Scientist: The target is ureidoglycolate lyase from Pseudomonadota: MTTVLATTPASGGTPVLHRLSIQPLTAEAFARFGDVIESAGHAPIQINHGMTERYHALAQVDTGGAEGHALINLFHALPYELPLRLEEMERHPLGSQAFVPLQETPFIVVVAAAGESVQPCDLQAFVTNGRQGVNYHRGIWHHSLIALQASARFIVVDRGGPGHNCDVVAIGDGCGVLLELPDAG
The starting design is a 64-residue minibinder: MAKFSSPADEAFYEAIRDWVRSVLKNPDSSGPEREQAFRFAKYLKKRFGGPDDDDFDRLLSQFQ

Predicted structure:
């Protein structure tokens, strides 16, 4: 749901700051951008003589061919406060990137479909339920990690190898968007 | 009594509620972290109609 807020312009008209509301993350809503990594909604395979439940193939790591390889990284994040002005998006044209929280903590995912540019109207924002990770498919625009509490830690699985694997673009004309929770009033 | 429109909505509510509870009860949480968790609690109440949860409501009142 988009709400237009008029601001005082420096010159040449009234600039409009696009407002971006979050919604709960679901695999259905996220499917065009990537995978949701979660046990909920999946049937596990019993292994190790019944001592382990395996949730098989929740995401597939894309390393872009023979010259790429998977990396396992740790991210230690500082929290953001909402509302948050988002000014740029990034993408990884040579592989996927997965974020899996090491503790039960919600985080925010902001994405746009693949393309040469990102306009405010292309953005969708989600908040995870704290028990979900995400895997961005190759080339999907996303905002850098938006954690919501101190000491948030993530396993991050992405591609190592040669080539340029991080593009950054301004959102629209550079005014960005205002990411916010819908308030009661 | 309010009820959720889907199991996914219920799971989301319960997970975020549990997270808010953990932030508010953690003595190491900062003021800004507690304030943000409290705002997520208001979001839950608005989005899902505020199902009866006396323990959660009591916790929220202690941090206003």
């Amino acid at each position: 749901m988009t709400t237009v807020l008029a601001t005082t312009p420096a010159s040449g008209g009234t600039p409009v700051l696009h407002r971006l509301s979050i919604q709960p993350l679901t695999a259905e809503a996220f499917a065009r951008f990537g995978d949701v990594i979660e046990s909920a909604g999946h049937a596990p395979i019993q292994i190790n003589h019944g001592m382990t439940e395996r949730y098989h193939a929740l995401a597939q790591v894309d390393t872009g061919g023979a010259e790429g390889h998977a990396l396992i990284n740790l991210f230690h994040a500082l929290p953001y406060e909402l509302p948050l002005r988002l000014e740029e998006m990034e993408r990884h044209p040579l592989g996927s990137q997965a974020f899996v929280p090491l503790q039960e903590t919600p985080f925010i995912v902001v994405v746009a479909a693949a393309g040469e540019s990102v306009q405010p109207c292309d953005l969708q924002a989600f908040v995870t339920n704290g028990r979900q990770g995400v895997n961005y498919h190759r080339g999907i625009w996303h905002h850098s990690l938006i954690a919501l509490q101190a000491s948030a830690r993530f396993i991050v699985v992405d591609r190592g190898g040669p080539g340029h694997n991080c593009d950054v673009v301004a959102i629209g004309d550079g005014c960005g968007v205002l990411l916010e929770l819908p308030d009661a009033g | 009594m309010a009820k959720f429109s889907s199991p996914a909505d219920e799971a989301f509510y319960e997970a975020i509620r549990d997270w808010v509870r953990s932030v508010l009860k953690n003595p190491d949480s900062s003021g800004p972290e507690r304030e943000q968790a409290f705002r997520f609690a208001k979001y839950l109440k608005k989005r899902f109609g505020g199902p009866d949860d006396d323990d959660f409501d009591r916790l929220l009142s202690q941090f206003q």
What is the site like?

Colleague: It is mostly loops, around a strand residue, Val127. The target has nonpolar side chains there, including Pro24, Leu82, Pro106, Leu148 and Leu181, alongside polar ones such as Glu81, Arg131 and Gln149. All the structures and outcomes we discuss come from computation, with nothing measured.

Scientist: The first trial is Phe40→Leu + Lys46→Phe, in the binder's second helix. What do the original residues touch?

Colleague: We can't say, because the starting design, our baseline, has no reliable placement on the target. The pair is predicted to be harmless, but the placement stays uncertain and the baseline stands.

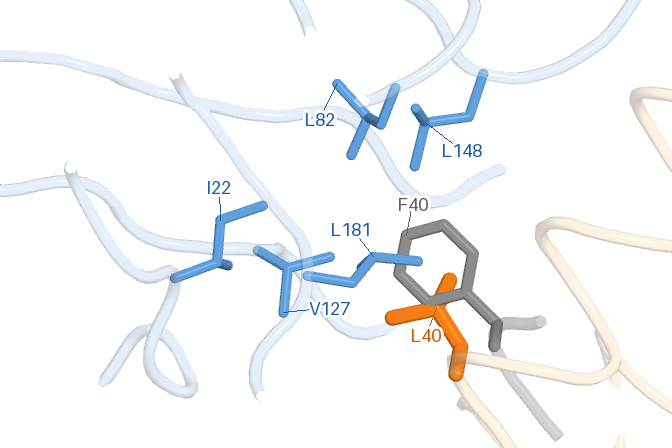
Phe40→Leu near target Leu82, Val127, Leu148 and Leu181, with the old side chain gray, the new one orange and target residues blue. Dashes in these pictures mark polar contacts in a single prediction; the text goes by what most predictions agree on, which may be fewer bonds.

Scientist: What about Ile16→Thr + Phe40→Asp, one change in each helix?

Colleague: Predicted binding is reduced, and no dependable contacts emerge. Both changes make a hydrophobic position more polar, which might cost packing, but their effects can't be separated.

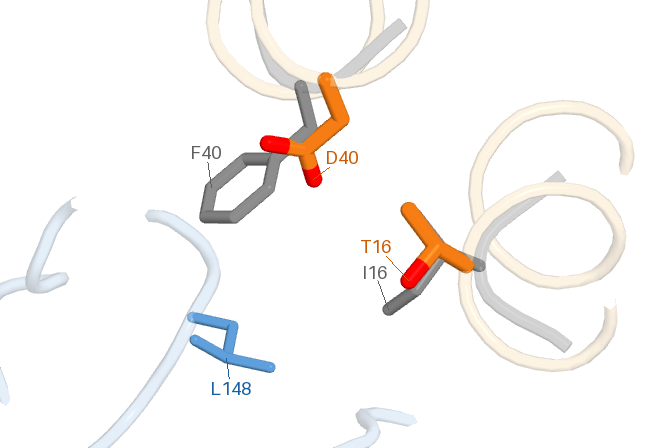
Phe40→Asp + Ile16→Thr near target Leu148, with the old binder overlaid on the new pose.

Scientist: And Phe12→Leu + Asp18→Trp, both in the first helix?

Colleague: That leaves predicted binding essentially unchanged, so neither is kept. With the binder still unplaced, this says little about what either position needs.

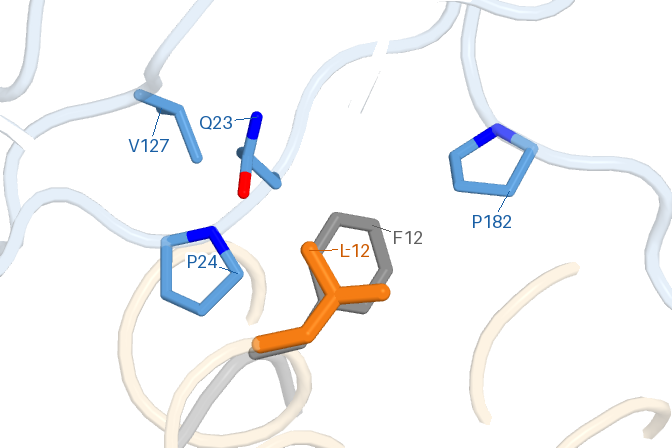
Phe12→Leu near target Pro24, Val127 and Pro182, with the old binder overlaid on the new pose.

Scientist: Suppose the only change is Phe40→Tyr.

Colleague: It is predicted to be harmful. There are no trustworthy contacts to explain it, but tyrosine adds just a hydroxyl. Since the leucine variant holds level and the aspartate variant falls, this position may prefer a wholly nonpolar side chain.

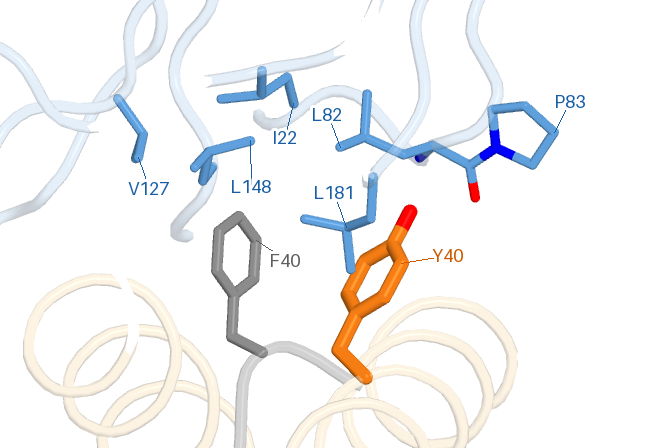
Phe40→Tyr among target Ile22, Leu82, Val127, Leu148 and Leu181.

Scientist: How does Phe12→Arg + Arg39→Gln fare?

Colleague: Predicted binding is reduced, again without a settled pose. An aromatic ring in the first helix gives way to a charge, while the second helix loses one. Either could be responsible.

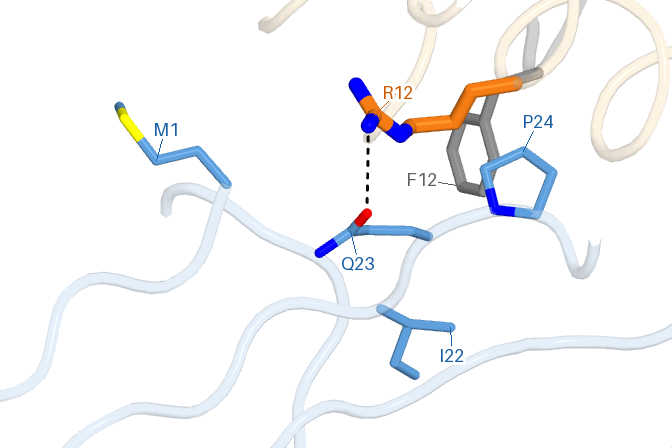
Phe12→Arg near target Ile22, Gln23 and Pro24, with the old binder overlaid on the new pose.

Scientist: Take Ile16→Val + Trp19→Arg, about a turn apart in the first helix.

Colleague: Together they are predicted to be harmful. The pose remains unclear, so the loss of hydrophobic bulk is only a possible reason.

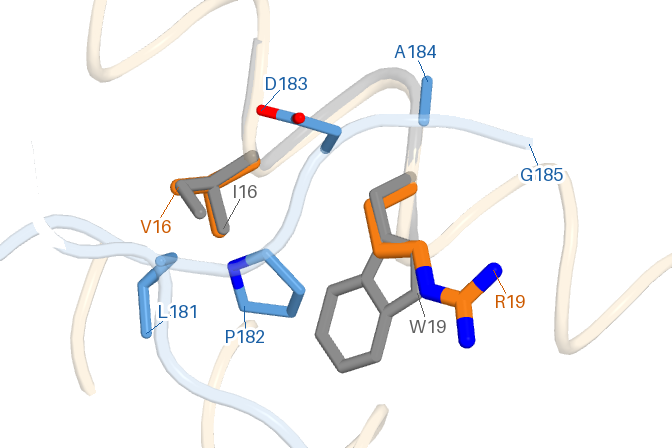
Trp19→Arg + Ile16→Val near target Leu181, Pro182 and Asp183, with the old binder overlaid on the new pose.

Scientist: What if Trp19→Gln + Gln36→Tyr removes a ring from the first helix and adds one to the second?

Colleague: Predicted binding is reduced, with no reliable contacts to show why. Both variants lacking Trp19 do worse, though each carries another change.

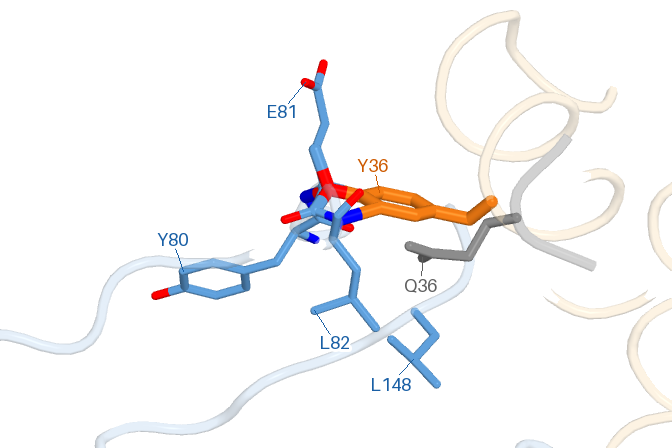
Gln36→Tyr beside target Tyr80, Glu81, Leu82 and Leu148.

Scientist: How about Asp18→Gln + Tyr43→Phe?

Colleague: This pair is predicted to be harmful. It removes a charge from the first helix and a hydroxyl from the second, and the uncertain pose implicates neither in particular. The starting design remains the baseline.

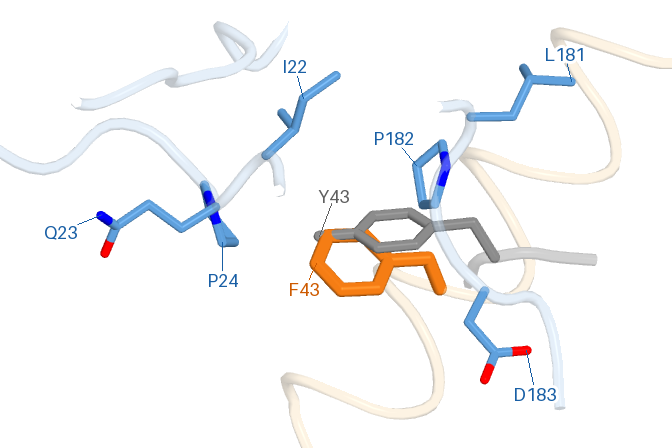
Tyr43→Phe near target Pro24, Leu181 and Pro182.

Scientist: Then there is Glu35→Arg + Lys46→Arg, at two second-helix positions with no established contacts.

Colleague: Predicted binding is improved, and this becomes the baseline. The binder now has a well-defined pose. Its Arg35 forms a salt bridge with target Glu81, while Arg46 hydrogen-bonds to the backbone of target Pro182 and lies against Ala184. The old glutamate might have repelled Glu81, and arginine offers more hydrogen-bond donors than lysine. Either change, or both, could account for the gain.

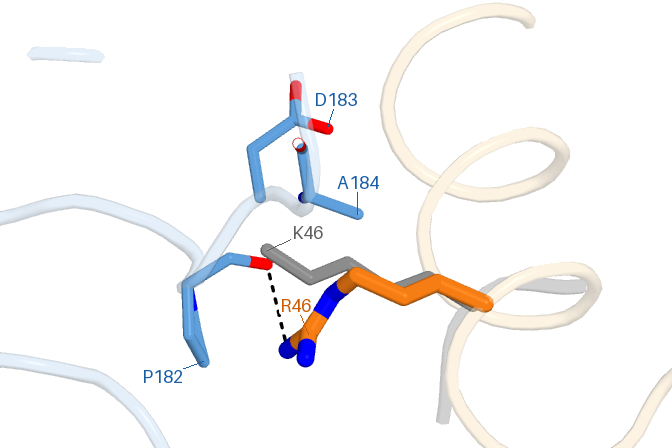
Lys46→Arg beside target Pro182, Asp183 and Ala184.

Scientist: On that baseline, what does Pro32→Val do? The proline, early in the second helix, only grazes target Glu81.

Colleague: It is predicted to be helpful and is carried forward. Val32 rests against target Pro79. Nearby, the binder's Glu33 gains contact with target Gln149, and its Gln36 with Leu148. Valine seems to suit the nonpolar proline ring, and removing the binder's own rigid proline may let this end of the helix settle closer.

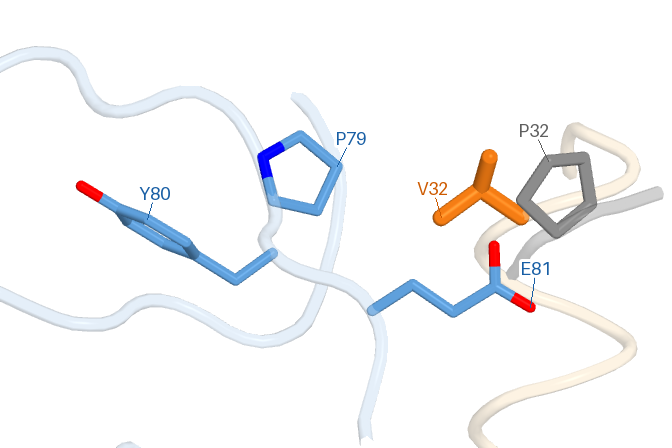
Pro32→Val beside target Pro79, Tyr80 and Glu81.

Scientist: Consider Ala8→Met + Phe12→Leu in the first helix. Ala8 has no consistent target contact, while Phe12 sits against target Pro24, Val127 and Asn129.

Colleague: Predicted binding is sharply reduced, and the pose becomes uncertain again. The baseline stays. Leucine may cover that patch less well than the broad ring, although the methionine could also be at fault.

Scientist: Wasn't Phe12→Leu tolerated earlier?

Colleague: Yes, with a different partner change, in a design that had no defined interface to lose. Tolerance there need not carry over.

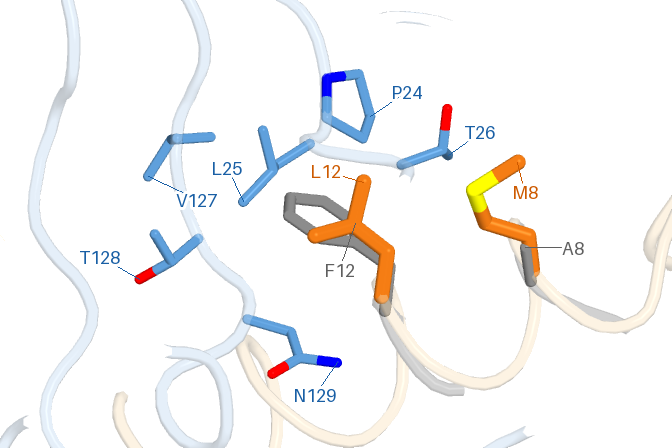
Phe12→Leu + Ala8→Met near target Pro24, Val127 and Asn129, with the variant overlaid on the earlier design's pose.

Scientist: What about Gln36→Asn? The glutamine hydrogen-bonds to the backbone of target Tyr80 and Leu82, and leans on Glu81 and Leu148.

Colleague: Predicted binding is improved, giving a new baseline. Asn36 gives up that packing, but keeps the backbone bonds and adds one to the backbone of target Leu148. The binder's Arg35 also now packs against Glu81. An amide can both donate and accept hydrogen bonds, and one carbon shorter, it seems better placed to bridge the two target loops. Bulky tyrosine, in the earlier paired trial, would be unlikely to do the same.

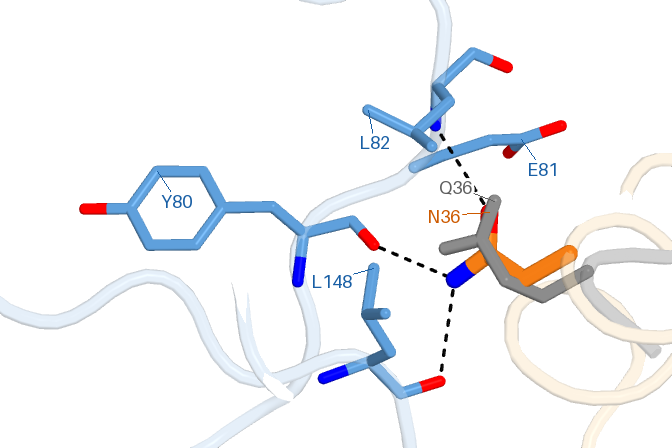
Gln36→Asn among target Tyr80, Glu81, Leu82 and Leu148.

Scientist: And Trp19→Val? The tryptophan lies against target Pro106, Leu148 and Gln149, and hydrogen-bonds to Gln149.

Colleague: That is predicted to be very harmful, so Trp19 stays. Valine reaches only Pro106, and the binder's Asn36 loses its bond to the Leu148 backbone. Being hydrophobic is apparently not enough. The large indole spans the patch, offers an NH and may help hold the neighboring helix in position. That also fits the losses in the variants with arginine or glutamine here.

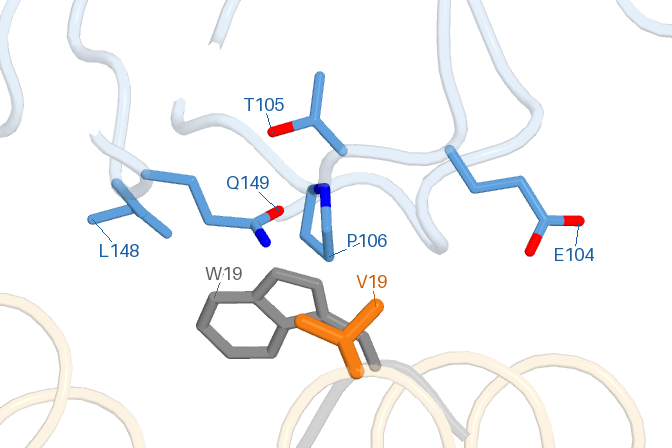
Trp19→Val near target Pro106, Leu148 and Gln149.

Scientist: How does Ala15→Gly + Phe48→Tyr turn out? Ala15, in the first helix, touches target Asn129. Phe48, in the second, has no lasting target contact.

Colleague: The pair is predicted to be helpful, and both changes join the baseline. Gly15 just brushes target Asn129 and Arg131, and Tyr48 still makes no regular contact, so the contacts don't explain the gain. Losing the methyl might allow a closer approach, but glycine usually destabilizes a helix, and neither change is tested alone.

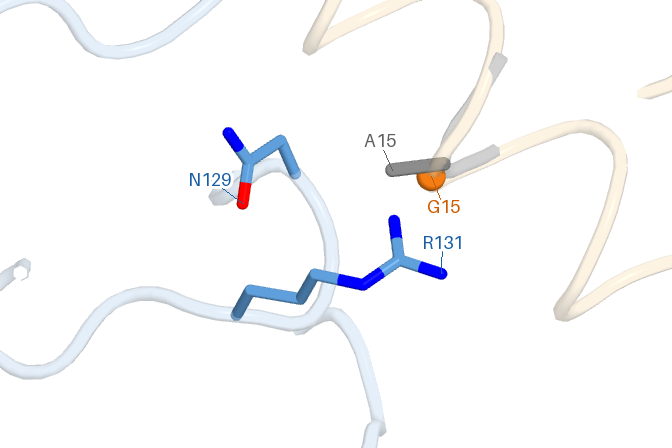
Ala15→Gly near target Asn129 and Arg131.

Scientist: What happens with Ala41→Leu, at a second-helix position that doesn't engage the target?

Colleague: Predicted binding is about unchanged, and the baseline keeps alanine. Leucine doesn't engage the target either, so the extra bulk presumably has nothing to add to the interface.

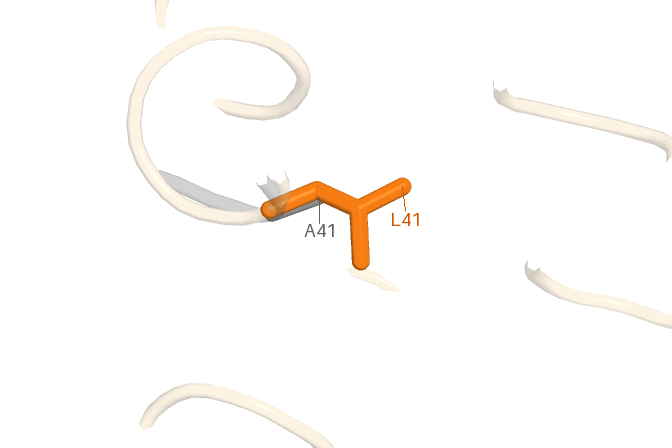
Ala41→Leu, with no target residue near enough to draw.

Scientist: And Ala11→Leu + Phe63→Tyr? Ala11, in the first helix, skims target Asn129, while Phe63, in the binder's tail, has no stable target contact.

Colleague: They are predicted to be harmless, but bring no clear gain and are not kept. Leu11 makes only glancing contact with target Ala40 and Asn129, and Tyr63 has no steady partner. Both are probably too peripheral to matter.

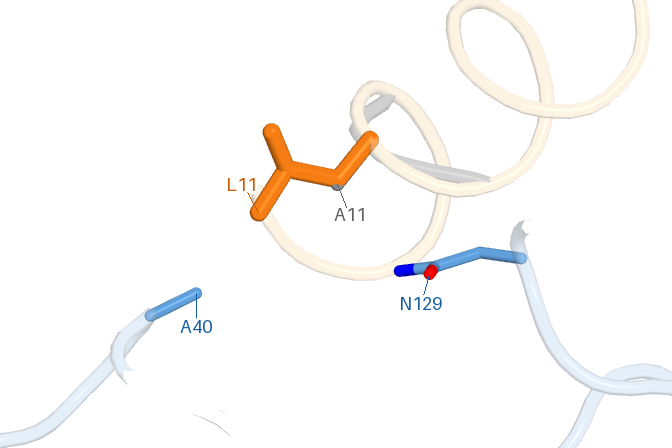
Ala11→Leu near target Ala40 and Asn129.

Scientist: Which design is best overall?

Colleague: The one carrying Ala15→Gly + Pro32→Val + Glu35→Arg + Gln36→Asn + Lys46→Arg + Phe48→Tyr. Its predicted binding is greatly improved over the start, and its interface is modelled with confidence.
Its sequence is: MAKFSSPADEAFYEGIRDWVRSVLKNPDSSGVERRNAFRFAKYLKRRYGGPDDDDFDRLLSQFQ

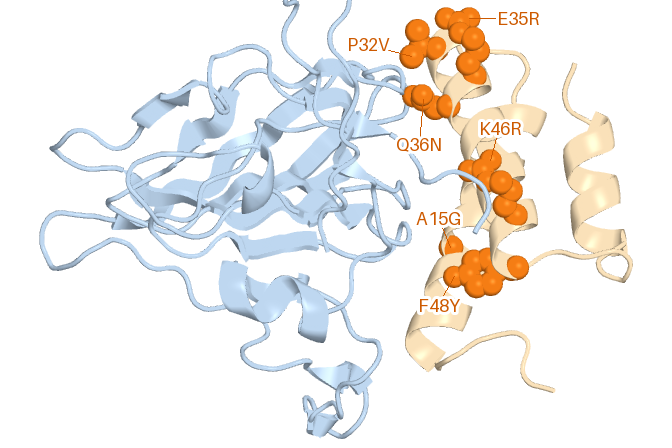
The whole final complex, with the target pale blue, the binder pale orange and side chains that differ from the start as orange spheres.

Scientist: So what does this target want from a binder?

Colleague: The predictions favor large aromatic side chains over its nonpolar patches. The binder's Trp19 covers target Pro106, Leu148 and Gln149, with Ile16 also on Pro106. Phe40 sits among target Leu82, Val127, Leu148 and Leu181, surroundings that may explain why a hydroxyl is unwelcome there. Phe12 covers target Pro24, Val127 and Asn129, and Tyr43 lies on Leu181 and Pro182. At the edge, valine at binder position 32 does better than proline, resting on target Pro79 and Glu81.

Around these, they favor polar groups that match the target's charges and exposed backbone. The binder's short Asn36 amide links the backbones of target Tyr80, Leu82 and Leu148. Its Arg39, Arg46 and Glu33 bond to the backbones of target Leu82, Pro182 and Ala150, respectively. Binder Arg35 pairs with target Glu81, and binder Asp18 with target Arg131.

Scientist: And what should a designer avoid?

Colleague: In the binder, the predictions argue most directly against shrinking Trp19 or adding polarity at Phe40. With less certainty, since the evidence comes from paired changes, they discourage replacing Phe12 or placing an acid opposite target Glu81. Extra bulk at binder positions that hardly reach the target, such as 11 and 41, brings no predicted benefit.